The target is a DUF7793 domain-containing protein from Cytophagales. Its binding site is a mostly helical surface that mixes hydrophobic and polar side chains.

Target sequence: MIRKQRETDKVKFRLGADKVLYIECAPNTIMTLQDGKESTKIGHELTEGKPHPLLCDLTNVVKMTQECRQHFAGPEHAEIFNKCALIITSPISRIIGNFFLGANKPLKPTKLFTSREAGLKWLKEK

The binder is an antibody Fv with this starting sequence: VH: EVTLKESGPALVKPTQTLTLTCTFSGFSLSTDDIGVGWIRQPPGKALEWLANIYYYDGKRYNPSLKNRLTISKDTSKNQVVLTMTNMDPVDTATYYCARAIYALIDVWGQGTMVTVSS VL: DIQMTQSPSSLSASVGDRVTITCLASEDIVGMLAWYQQKPGKAPKLLIYIASLLQSGVPSRFSGSGSGTDYTLTISSLQPEDFATYYCQQYDGGFMTFGGGTKVEIK

A model of the two together, with the target as the first chain:
Amino acid sequence: MIRKQRETDKVKFRLGADKVLYIECAPNTIMTLQDGKESTKIGHELTEGKPHPLLCDLTNVVKMTQECRQHFAGPEHAEIFNKCALIITSPISRIIGNFFLGANKPLKPTKLFTSREAGLKWLKEK
Amino acid sequence: EVTLKESGPALVKPTQTLTLTCTFSGFSLSTDDIGVGWIRQPPGKALEWLANIYYYDGKRYNPSLKNRLTISKDTSKNQVVLTMTNMDPVDTATYYCARAIYALIDVWGQGTMVTVSS
Amino acid sequence: DIQMTQSPSSLSASVGDRVTITCLASEDIVGMLAWYQQKPGKAPKLLIYIASLLQSGVPSRFSGSGSGTDYTLTISSLQPEDFATYYCQQYDGGFMTFGGGTKVEIK
């Protein structure tokens, strides 16, 4: 069951009955710092300030700026989640996600998955 | 058309510092996703990554060599410079510069041979 | 450090042959693998990235496959211009390690 959702012109957010915050982008999305800050704000609103597992599907992302990556790896964004599964099924999303983990080093547990099923399984592990 | 060209000394004595310059064209080091890196290849041996540099001053070094390497850029000249200290005969290799799209190396320079001997 | 074991180190083949080259990673690299072709006296050239995607301008006789730790480059029908040395390279997490290379020679 979907409890809450939000949508911007670039990003859809859904808080599931399983308490996972699902995040996915519109096709051919370029994520900038402003987009990252807006996403974190919406995440705070949907989670009512309590950290949730994130499933973030990067499949439709074609570019993420360094400032956006730094924001998502930083303390402001870390307030909204306890674990993050990055779904990287498109070629460029695999490169971006992989670079993000190696270069920006998120503050909370974050892993890459080529399927939503594998990512959800990991998010639900103790 | 994307090109990169390495320049520097062909011969270096042991203990000296090597300075190599990469001059590139057909792109700018001006976006977050574009980097320039250095890779070397000893004769008959594997390629070995040395370092990458990106526009937002992001630098990545091969951990086994990081205390000997410095990478820098001059974006107005389309140049990247690699400095490697305390050269030894085992560092004899062809040195390549290359363009990176994030971590993917997609275009290589022609390479320059550096010999380290007395 | 992720180590890449490439095999064979060399092979002899005739024009028209199917050629298979393998790379084994010491740990899961999640498909972050590229293949390069290098001719004598020339720079390496990117053939395949993300294990299986052809770089623009690369002939379709080149294909890549694999996942986890096991990766393969295949040349379906070897041409005279394909006699070269081939390298795999992992780039998982932004660190890079190359295989030892495979020299493909005329039989």

Heavy and light chain residues carry the prefixes H: and L:, target residues carry none, and numbering is sequential along each chain. Initially, H:Y102 lies against I95, I96 and F99, H:D32 and H:Y56 meet Q66, and the light chain hydrogen-bonds to N98. All structures and outcomes here are computed predictions, plausible but untested by experiment. Each variant is built on and compared with the best design so far, the incumbent.

Variant 1 mutates V to E at position H:36, in CDR-H1. It ranks better and becomes the incumbent. Neither side chain makes lasting contact with the target, so the contacts do not explain the gain.

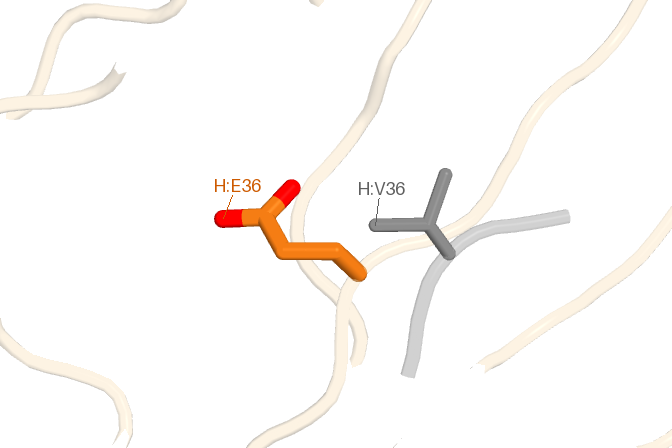
V to E at position H:36, with the old side chain gray and the new one orange; target residues, blue in close-ups, are too distant to appear. These views use one predicted model apiece and draw its polar contacts as dashes; the text goes by what most predictions agree on, which may be fewer bonds.

Variant 2 combines D to N at position H:32 with Y to H at position H:102. It comes out far behind in the prediction and is discarded. In the incumbent, H:D32 touches T65, while H:Y102 in CDR-H3 covers I95, I96 and F99 and hydrogen-bonds to the M64 backbone. The variant cannot be placed reliably. A smaller, more polar ring may suit that hydrophobic patch poorly, but either mutation could be responsible.

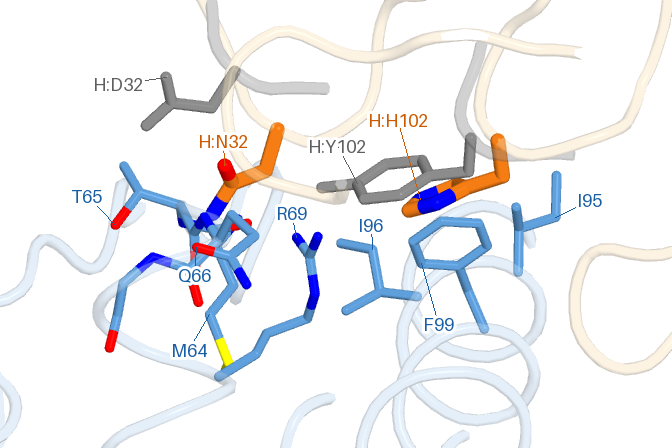
D to N at position H:32 and Y to H at position H:102, overlaid on the incumbent's pose near M64, T65, I95 and F99.

Variant 3 changes Y to W at position H:54 and Y to L at position H:56, both in CDR-H2. The pair is computed to be favorable and is kept. H:54 still contacts F99 and H:56 still contacts Q66, although H:Y102 loses its bond to M64. Tryptophan's broader ring may cover F99 better, but its contribution is not isolated.

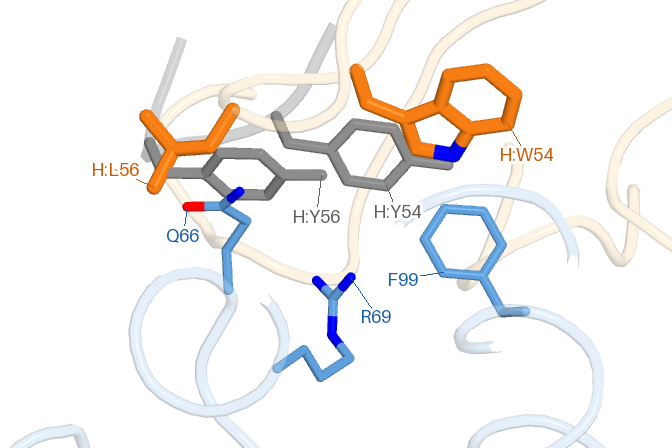
Y to W at position H:54 and Y to L at position H:56, with Q66, R69 and F99.

Variant 4 pairs L to N at position H:56 with A to M at position H:103. It ranks far worse, and the incumbent stands. The original leucine rests against Q66 and the alanine against F99. No dependable pose emerges for their replacements, leaving the cause open.

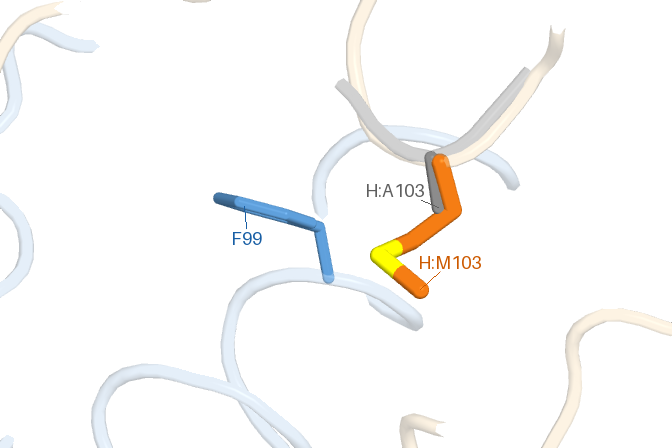
A to M at position H:103, overlaid on the incumbent's pose beside F99.

Variant 5 mutates D to L at position L:92, in CDR-L3. This is predicted to destabilize the complex and is not kept. Aspartate hydrogen-bonds to N98, whereas leucine can only lean against it. In this pose, the nonpolar contact apparently does not repay the lost bond.

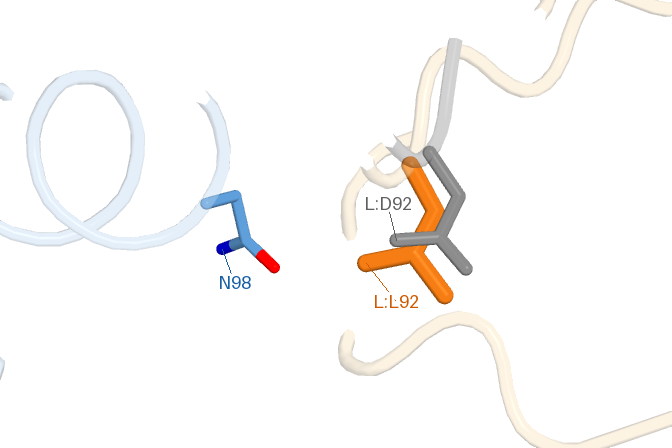
D to L at position L:92, beside N98.

Variant 6 joins A to M at position H:103 with D to L at position L:92. It comes out far ahead in the prediction and takes over as incumbent. The pose shifts, and methionine reaches beyond F99 to G102 and A103, whose small size plausibly leaves room for a long side chain. L:L92 only grazes N98, L101 and L112, while L:V30 gains contact with L112 and F113.

The gain comes despite H:R60 approaching the like-charged K105, H:D32 losing a bond to the Q66 backbone, and H:D57 losing its R69 salt bridge and F99 contact. Only the methionine distinguishes this variant from variant 5, so it earns credit alongside L:L92. Variant 4 shows that it does not guarantee a gain in other company.

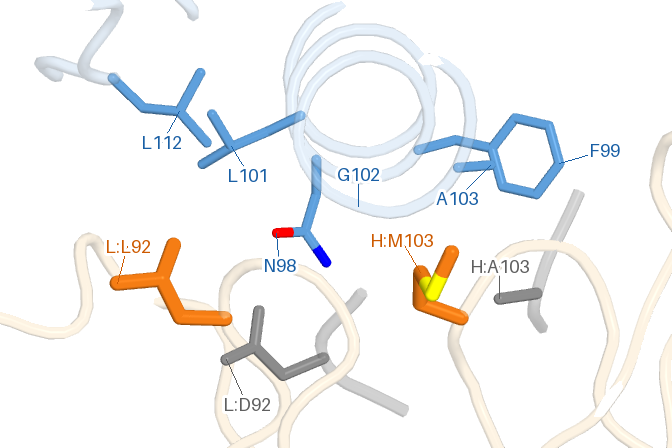
A to M at position H:103 and D to L at position L:92, with N98, F99, G102, A103 and L112.

Variant 7 introduces L to N at position H:56 and Y to S at position L:91. It ranks better, and both mutations carry forward. H:56 exchanges its Q66 contact for a hydrogen bond to the A103 backbone, while L:91 keeps its own backbone bond to N98. Nearby, H:Y55 gains bonds to Q66 and R69 and contact with F99. This polar network may explain the improvement. H:N56 and H:M103, unfavorable together in variant 4, are accommodated with this altered light chain.

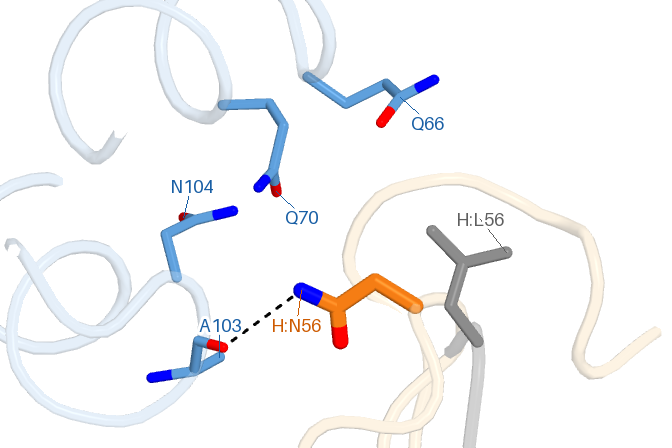
L to N at position H:56, with Q66, Q70, A103 and N104.

Variant 8 changes R to Q at position H:60 and G to S at position L:94. Computed to be strongly unfavorable, it is dropped. Glutamine bonds to the G102 backbone in place of arginine's contact with K105. L:94 brushes G102 but no longer N98, and H:M103 also loses N98. The lost packing may outweigh any relief of charge repulsion, or the light chain loop may need glycine's flexibility.

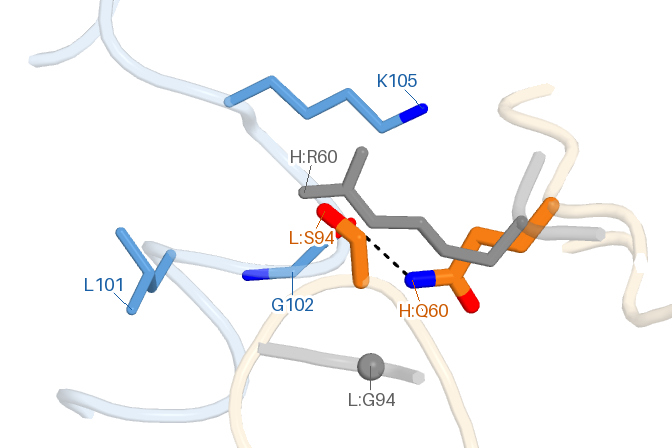
R to Q at position H:60 and G to S at position L:94, with L101, G102 and K105.

Variant 9 carries M to V at position H:103 and I to V at position L:50. It comes out behind in the prediction and is set aside. H:V103 retains F99 but gives up N98, G102 and A103, suggesting that length matters here. In CDR-L2, L:V50 keeps I95 and adds R94. The loss of the salt bridge between H:D32 and R69 may also contribute.

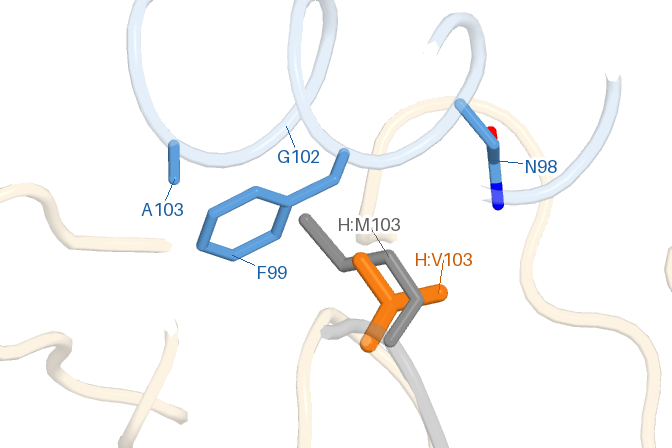
M to V at position H:103, with N98, F99, G102 and A103.

Variant 10 mutates Y to H at position H:55 and R to H at position H:60. It ranks worse, so neither is retained. H:H55 preserves the Q66 and F99 contacts but lacks the bond to R69, perhaps because histidine is shorter. H:60 moves from K105 to G102, and H:M103 loses N98, the same pattern that accompanies arginine's removal in variant 8.

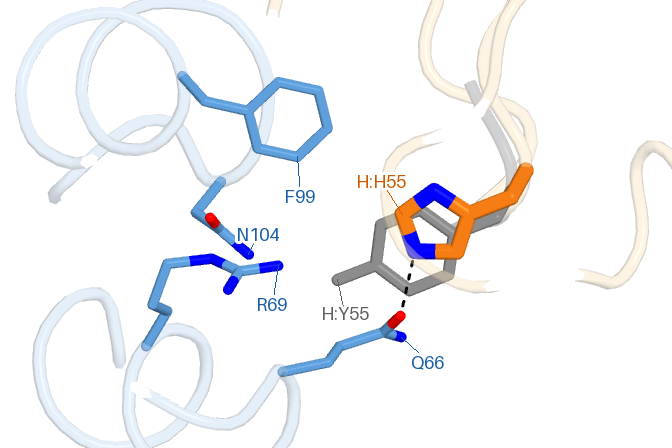
Y to H at position H:55, with Q66, R69, F99 and N104.

Variant 11 makes two CDR-L3 mutations, S to D at position L:91 and G to H at position L:94. They are predicted to destabilize the complex greatly and are rejected. In the incumbent, the L:S91 backbone bonds to N98 and L:G94 skims N98 and G102. Added charge and bulk might distort this loop, but the variant's pose is too uncertain to tell.

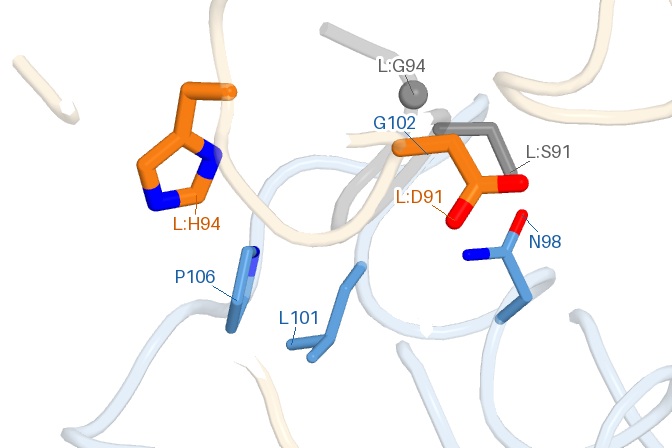
S to D at position L:91 and G to H at position L:94, with N98, L101, G102 and P106.

Variant 12 combines D to W at position H:32 with G to I at position H:58. It ranks far worse, leaving the incumbent in place. Tryptophan still touches Q66 but cannot reproduce aspartate's salt bridge to R69. Isoleucine presses against A103 and K105, where glycine scarcely reaches A103. Either the lost charge pair or crowding in CDR-H2 could account for the decline.

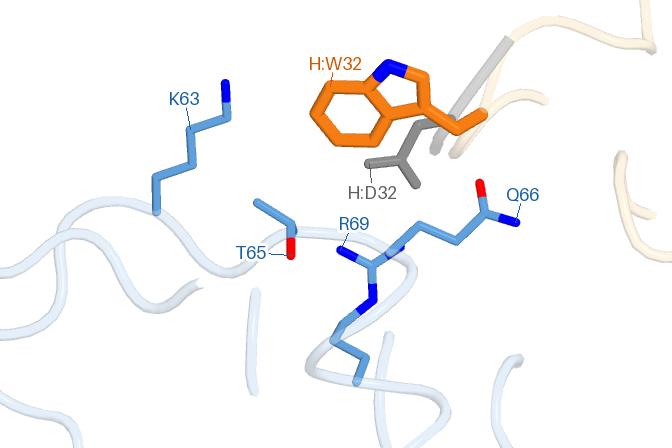
D to W at position H:32, with K63, T65, Q66 and R69.

Variant 13 introduces W to A at position H:54 and I to Y at position L:50. The prediction puts it far behind, and it is discarded. Alanine keeps A103 but loses F99, and neighboring H:Y55 loses its bonds to Q66 and R69. L:Y50 touches R94 as well as I95. New contacts from H:D32 and H:N56 apparently cannot make up for the disruption.

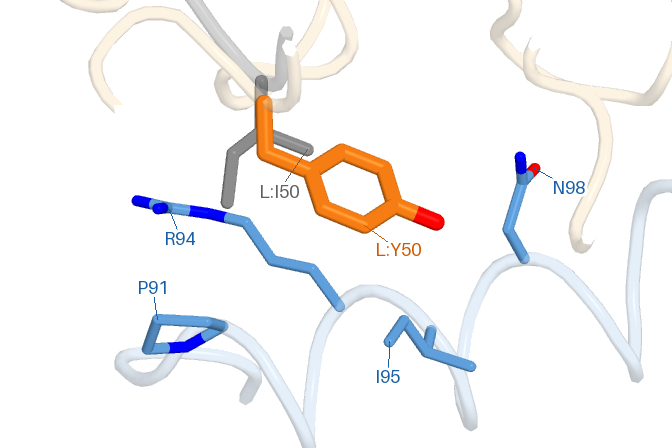
I to Y at position L:50, with P91, R94, I95 and N98.

Variant 14 changes N to D at position H:56 and Y to L at position H:102. The pair is computed to be highly unfavorable and is not adopted. Leucine maintains contact with I95 and F99. Aspartate loses the bond to the A103 backbone, plausibly because it lacks asparagine's hydrogen-bond donor. R69 also loses its links to H:D32 and H:Y55, suggesting wider damage to the polar network.

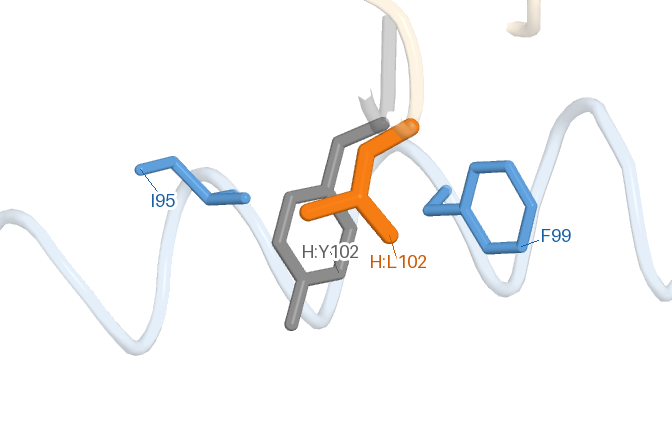
Y to L at position H:102, with I95 and F99.

Variant 15 mutates D to W at position H:33, in CDR-H1. It ranks about level, and the incumbent stays. A salt bridge to R69 gives way to packing against R69, I96 and F99. Meanwhile, H:Y55 loses its Q66 bond and H:Y102 its F99 contact, so gains and losses seem to cancel.

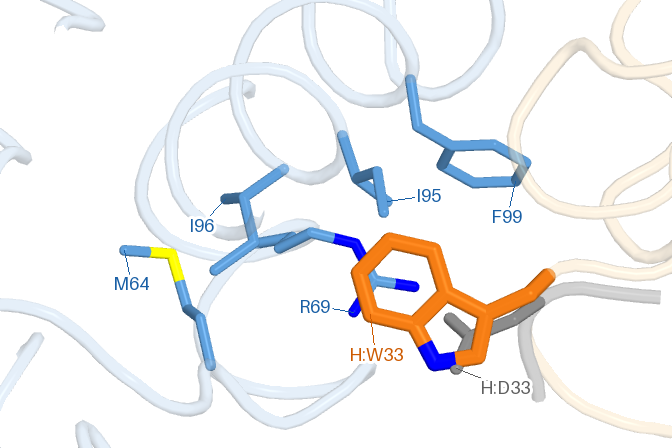
D to W at position H:33, with R69, I95, I96 and F99.

Variant 16 pairs W to S at position H:54 with M to Q at position L:32. It ranks far worse and is dropped. The incumbent's tryptophan covers F99 and A103, and its CDR-L1 methionine lies along R94 and N98. Polar replacements probably weaken this packing, though the model finds no trustworthy pose to confirm it.

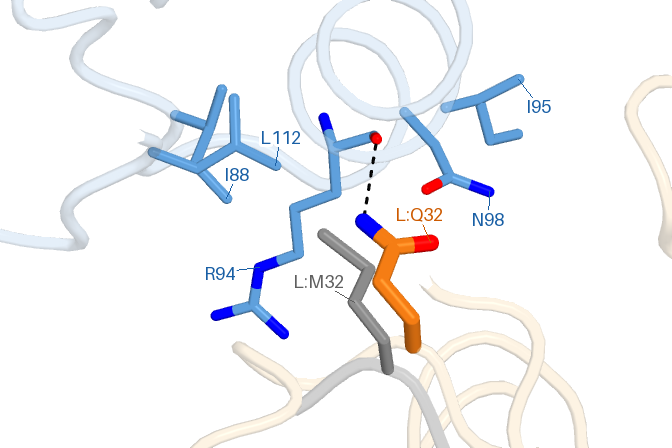
M to Q at position L:32, with I88, R94, I95, N98 and L112.

The best design overall is variant 7, which accumulates the mutations of variants 1, 3, 6 and 7: H:E36, H:W54, H:N56, H:M103, L:S91 and L:L92. It ranks far better than the start, and its interface is predicted with confidence.

Final sequence: VH: EVTLKESGPALVKPTQTLTLTCTFSGFSLSTDDIGEGWIRQPPGKALEWLANIWYNDGKRYNPSLKNRLTISKDTSKNQVVLTMTNMDPVDTATYYCARAIYMLIDVWGQGTMVTVSS VL: DIQMTQSPSSLSASVGDRVTITCLASEDIVGMLAWYQQKPGKAPKLLIYIASLLQSGVPSRFSGSGSGTDYTLTISSLQPEDFATYYCQQSLGGFMTFGGGTKVEIK

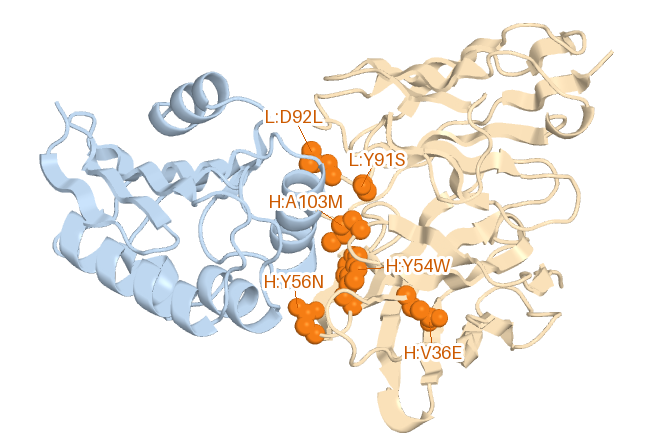
The final complex, with the target pale blue, the binder pale orange and side chains that differ from the start as orange spheres.

The predictions favor a binder that covers the helix from R94 to A103 with substantial hydrophobic side chains. Aromatic H:W54 and H:Y102 meet F99, while L:M32 and L:I50 cover R94 and I95. A long, flexible methionine at H:103, accompanied by L:L92, extends the contact to G102 and A103.

Around this core, the model prefers matched polar partners: an acid at H:32 for R69, tyrosine at H:55 for Q66 and R69, an amide at H:56 for the A103 backbone, and the backbones of L:91 and L:93 for N98. H:33 accepts either aspartate or tryptophan. Changes to avoid, with the caution that the evidence comes from paired mutations, are shrinking H:54 or H:103, replacing H:Y102 or H:R60, adding negative charge at H:56 or L:91, and putting side chains on the glycines at H:58 and L:94.